Researcher: How does the starting nanobody sit on its target, a DksA/TraR C4-type zinc finger protein?

Target: MLSKEKIDFYRRKLEEEERAILKEIEEGKQKMDFGDDVDSFEEEADEAEEESTRLGIDAVLTERLNHIRIALGKIQDGTYGTCAKCGAEIEEEVLNVAPESDFCRTCKAKEQKPSAK

Starting nanobody: EVQLVESGGGLVQTGGSLRLSCTASGSISSLSLMGWYRQVPGTQYELVAGIWAGGATRYEDSVKGRFTISRDNAKNTLYLQMNSLKPEDTGMYYCAGRGFGEPGLSWGQGTQVTVSS

Modeller: Every structure and effect here comes from computational prediction, not measurement. With each chain numbered sequentially, the binder's S32 in CDR1 and W52, G54 and R58 in CDR2 hydrogen-bond to the backbone of the target's C83–G87 loop. In CDR3, F100 rests against target A84, K85 and F103, and P103 against target R69 and I70. The binder's Y37, R98 and L105 gather around D77 on a target helix.

Researcher: Is predicted binding worse or better with R98K?

Modeller: Worse. The binder's R98 forms a salt bridge with target D77, hydrogen-bonds to T79 and lies against K74. Lysine keeps only the salt bridge, and binder R58, F100 and P103 also lose contacts. Charge alone seems insufficient: arginine's broad guanidinium group can serve several partners at once.

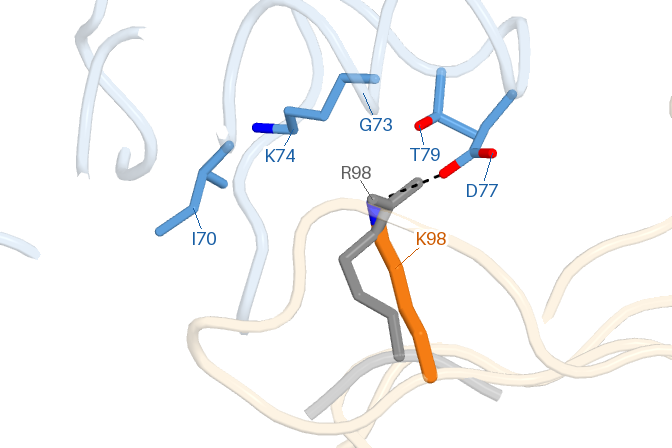
R98K near target K74, D77 and T79, with the old side chain gray, the new one orange and target residues blue. Here and below, any dashes link polar atoms that lie close in one sampled model; only those that persist from model to model count as bonds in the text.

Researcher: Is S32G likely to harm binding?

Modeller: Yes, it is predicted to be very harmful. The binder's serine nestles against target A84 and hydrogen-bonds to its backbone, whereas glycine hardly reaches it. Binder F100 also loses A84, and R58 switches from target G87 to G78. The small polar side chain probably helps hold the loop in register.

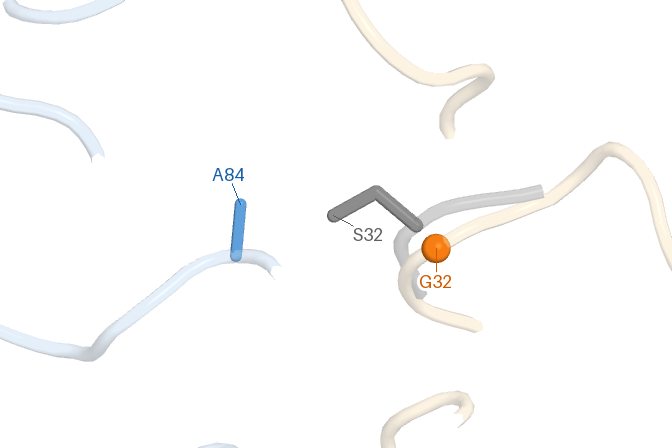
S32G beside target A84.

Researcher: Tell me what W52L does to predicted affinity.

Modeller: It lowers it sharply. The binder's tryptophan covers target T82, A84, C86 and G87 and hydrogen-bonds to the backbone of C83. With leucine, no reliable binding arrangement emerges, plausibly because it offers neither a broad flat face nor a side-chain donor.

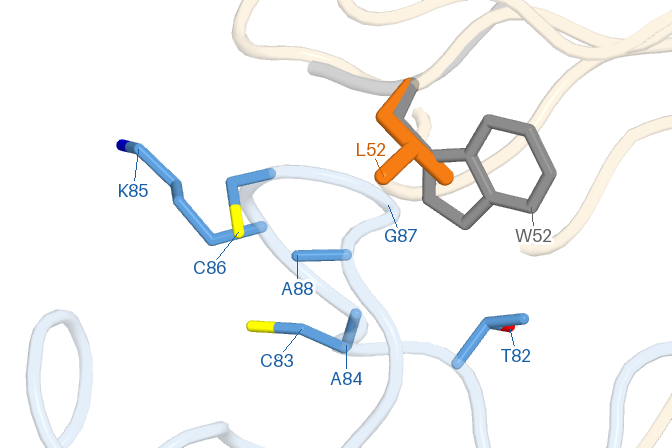
W52L laid onto the earlier pose, beside target residues T82 to A88.

Researcher: Is A53P+G54E+G101N neutral as far as binding goes?

Modeller: Yes, it is predicted to be about neutral. In CDR2, P53 sits more snugly against target K85, and E54 keeps the backbone bond to K85 while adding contact with K85 and C86. N101, like the glycine, only grazes target N66 and I70. However, binder R98 loses target T79 and F100 loses K85, so gains and losses may cancel. The starting design remains the current lead.

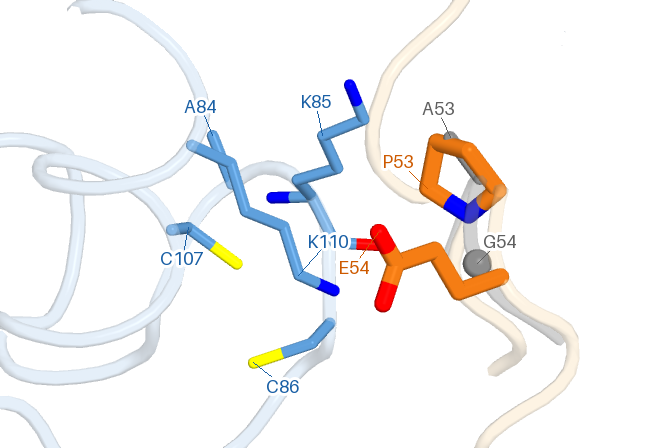
G54E and A53P near target K85, C86 and K110.

Researcher: Does binding come out worse or better with S32A+R58T+F100W?

Modeller: Far worse in the prediction, with no dependable placement on the target. Alanine lacks the hydroxyl for bonding to target A84, threonine is probably too short to reach G87, and tryptophan may crowd the spot by target F103. The edits come together, so their shares are unknown.

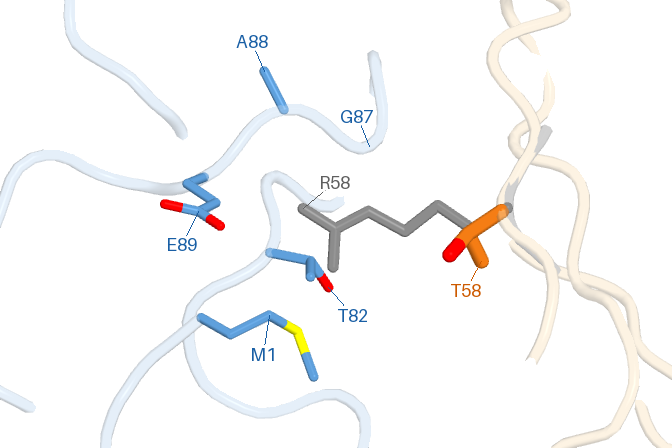
R58T laid onto the earlier pose, near target T82, G87 and E89.

Researcher: Would R58N+P103S+G104S be expected to hurt binding?

Modeller: Yes, severely, and the predicted docking becomes uncertain. The edits shorten the side chain that bonds to target G87, remove the proline ring lying against target R69 and I70, and replace a glycine that skims D77. Changing both proline and glycine could also reshape CDR3, but no single cause is isolated.

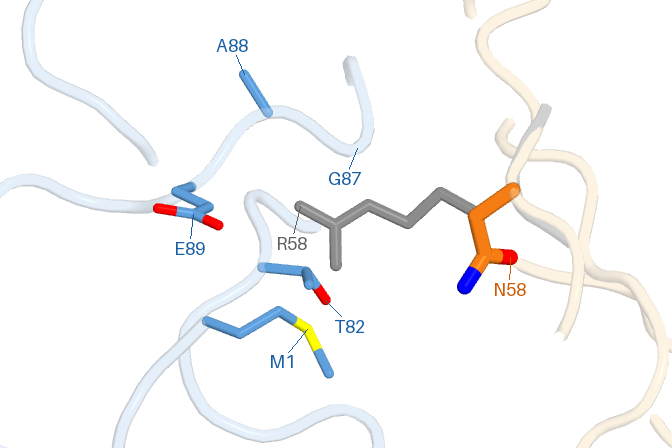
R58N laid onto the earlier pose, near target G87, A88 and E89.

Researcher: What does A56S+R98Y+L105Q do to modelled affinity?

Modeller: It lowers it greatly, leaving no trustworthy complex. The binder's A56 has only marginal contact with target C86, but R98 and L105 both engage D77. Tyrosine cannot form the salt bridge, and glutamine makes a nonpolar contact polar, so I suspect those edits without being able to separate them.

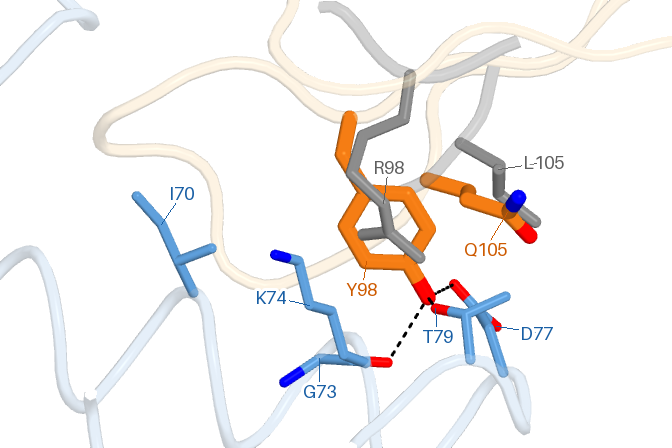
R98Y and L105Q near target K74, D77 and T79.

Researcher: Is A53Y a neutral change for binding?

Modeller: No, it is predicted to be beneficial. The binder's alanine only brushes target K85, whereas tyrosine lies against it and gains a backbone-to-backbone hydrogen bond. Binder W52 also picks up target T79. An aromatic ring suits lysine's long hydrocarbon stem and may settle CDR2 closer to the loop. This variant becomes the current lead.

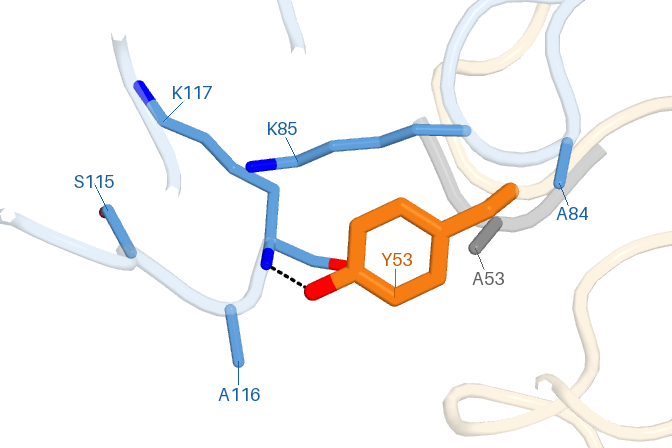
A53Y beside target A84 and K85.

Researcher: Is predicted binding worse or better with S29G+R98I+F100D?

Modeller: Much worse, and the nanobody has no clear position. Binder S29 makes no lasting target contact, so the CDR3 edits are likelier causes. Isoleucine cannot reproduce the polar links to target D77 and T79, and aspartate puts a charge where phenylalanine meets target A84, K85 and F103.

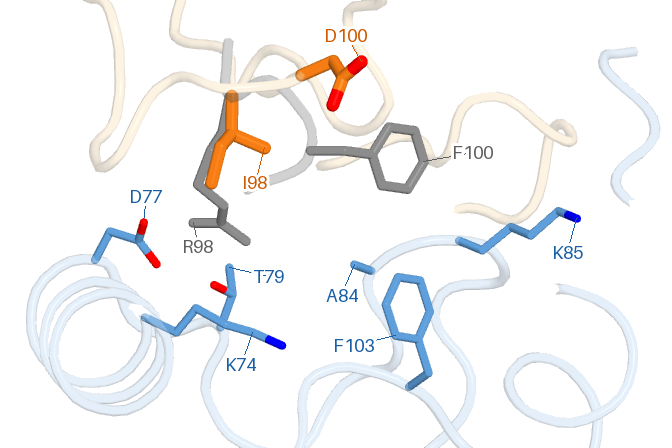
F100D and R98I laid onto the earlier pose, near target D77, T79, A84 and F103.

Researcher: Is L31F+G54E+A56R likely to be harmful to binding?

Modeller: No, it is likely beneficial. Where the binder's A56 scarcely meets target C86, arginine hydrogen-bonds to its backbone and stretches along C86, G87 and A88. E54 keeps the backbone bond to K85 and adds contact with K85 and C86, while position 31 still has no steady partner. Fuller coverage of the loop probably helps, though no edit can take sole credit. All three join Y53 in the current lead.

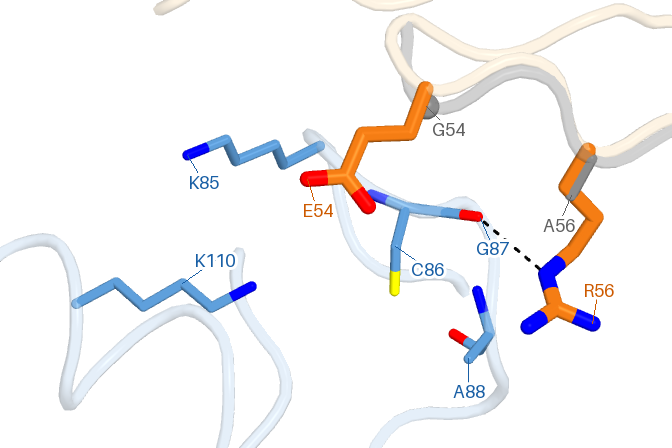
G54E and A56R along target K85, C86, G87 and A88.

Researcher: Tell me how E54W+R56I+R98Y affects predicted affinity.

Modeller: It falls steeply, and no convincing complex forms. Isoleucine cannot make R56's side-chain bond to target C86, tyrosine gives up the salt bridge to target D77, and tryptophan adds bulk beside K85. Any of these could contribute.

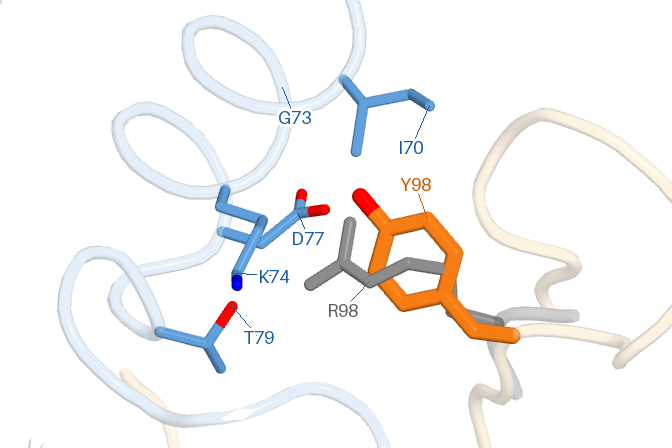
R98Y laid onto the earlier pose, near target K74, D77 and T79.

Researcher: Is S32M+Y53W+F100Y neutral for binding?

Modeller: No, it is predicted to be strongly detrimental, with the binding mode unresolved. All three side chains grow around target A84 and K85, and methionine drops serine's hydrogen-bonding hydroxyl. Crowding is plausible, but this variant cannot show whether either aromatic swap is tolerable alone.

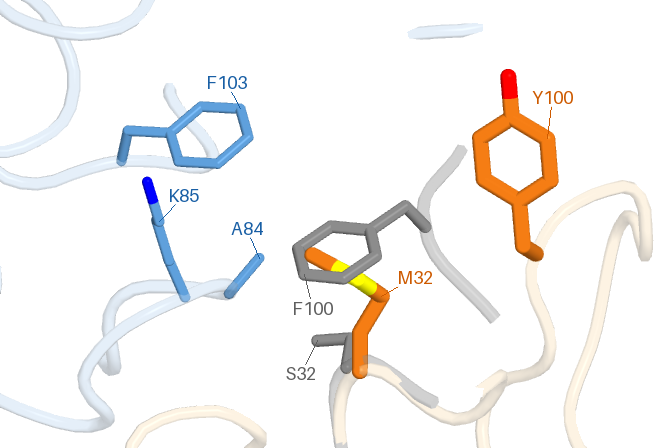
F100Y and S32M laid onto the earlier pose, near target A84, K85 and F103.

Researcher: Is modelled binding worse or better with E54W alone?

Modeller: Far worse, with no credible docking. This edit could therefore account for the earlier E54W+R56I+R98Y result by itself. Both glycine and glutamate at binder position 54 allow the backbone bond to target K85, so a large rigid ring may simply not fit beside K85 and C86.

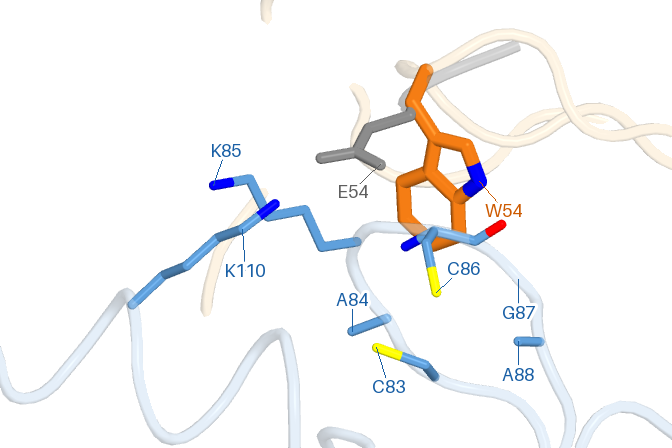
E54W laid onto the earlier pose, near target K85, C86 and K110.

Researcher: Is Y53P+R56K+G101N expected to harm binding?

Modeller: Yes, it is likely harmful. Proline still touches target K85 but loses the backbone bond, and lysine still spans target C86 to A88 but loses the bond to C86. N101 stays peripheral. Binder R58, R98 and F100 lose contacts too. Contact alone seems a poor substitute for contact with hydrogen bonds.

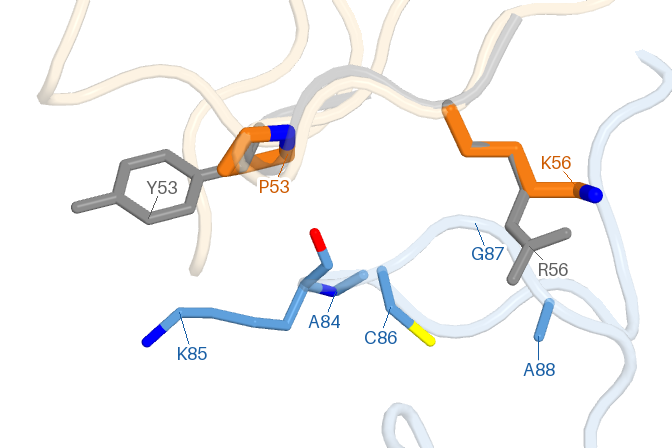
R56K and Y53P along target residues A84 to A88.

Researcher: What happens to predicted affinity with R58A+R98N+L105M?

Modeller: It drops heavily, and the nanobody's placement becomes unreliable. Alanine cannot make R58's bond to target G87, while the shorter, uncharged asparagine cannot form a salt bridge with target D77. Methionine alters another D77 contact. Weakening both parts of the site together may explain the loss.

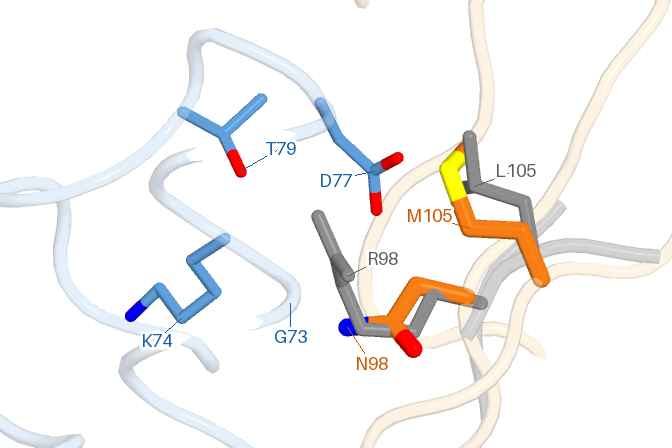
R98N and L105M laid onto the earlier pose, near target K74, D77 and T79.

Researcher: Is W52F neutral as far as binding goes?

Modeller: No, it is predicted to be detrimental. Phenylalanine keeps target T82 and G87 but loses A84 and C86, and binder S32, Y53 and R58 lose their hydrogen bonds to the loop. The complex persists, unlike with leucine in the starting design. That suggests an aromatic face helps, while tryptophan's larger one also supports the neighbouring contacts.

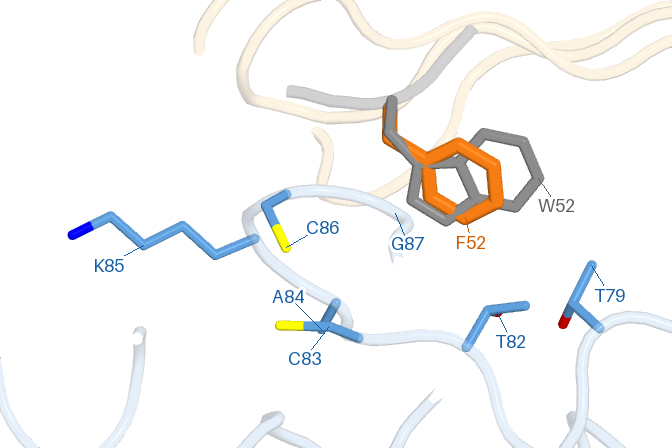
W52F near target T82, A84, C86 and G87.

Researcher: Which design comes out best overall?

Modeller: The one carrying L31F+A53Y+G54E+A56R. Its predicted binding is far better than the starting design's, and its interface is modelled with confidence.

Final nanobody: EVQLVESGGGLVQTGGSLRLSCTASGSISSFSLMGWYRQVPGTQYELVAGIWYEGRTRYEDSVKGRFTISRDNAKNTLYLQMNSLKPEDTGMYYCAGRGFGEPGLSWGQGTQVTVSS

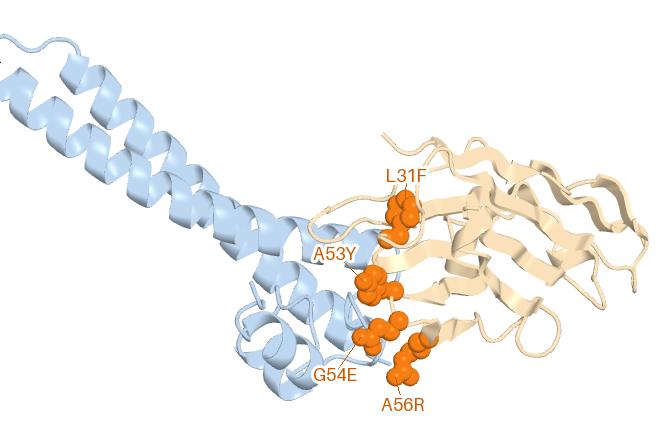
The whole final complex, with the target pale blue, the binder pale orange and side chains that differ from the start as orange spheres.

Researcher: What does this target want from a binder?

Modeller: The predictions favor hydrogen bonds to the exposed backbone of the target's A84–G87 stretch, backed by close side-chain contact. On the binder, that means small, polar S32, the broad ring of W52 and aromatic Y53 against target K85. The long side chains of E54, R56 and R58 extend that coverage, though their individual benefits are not isolated.

At the target's D77 and T79, the predictions favor arginine at binder position 98, flanked by Y37 and L105. The binder's F100 and P103 supply nonpolar contact and seem worth keeping, although they change only alongside other edits.

The clearest things to avoid are stripping the side chain from binder position 32, shrinking W52, putting tryptophan at 54 and treating lysine as equivalent to R98.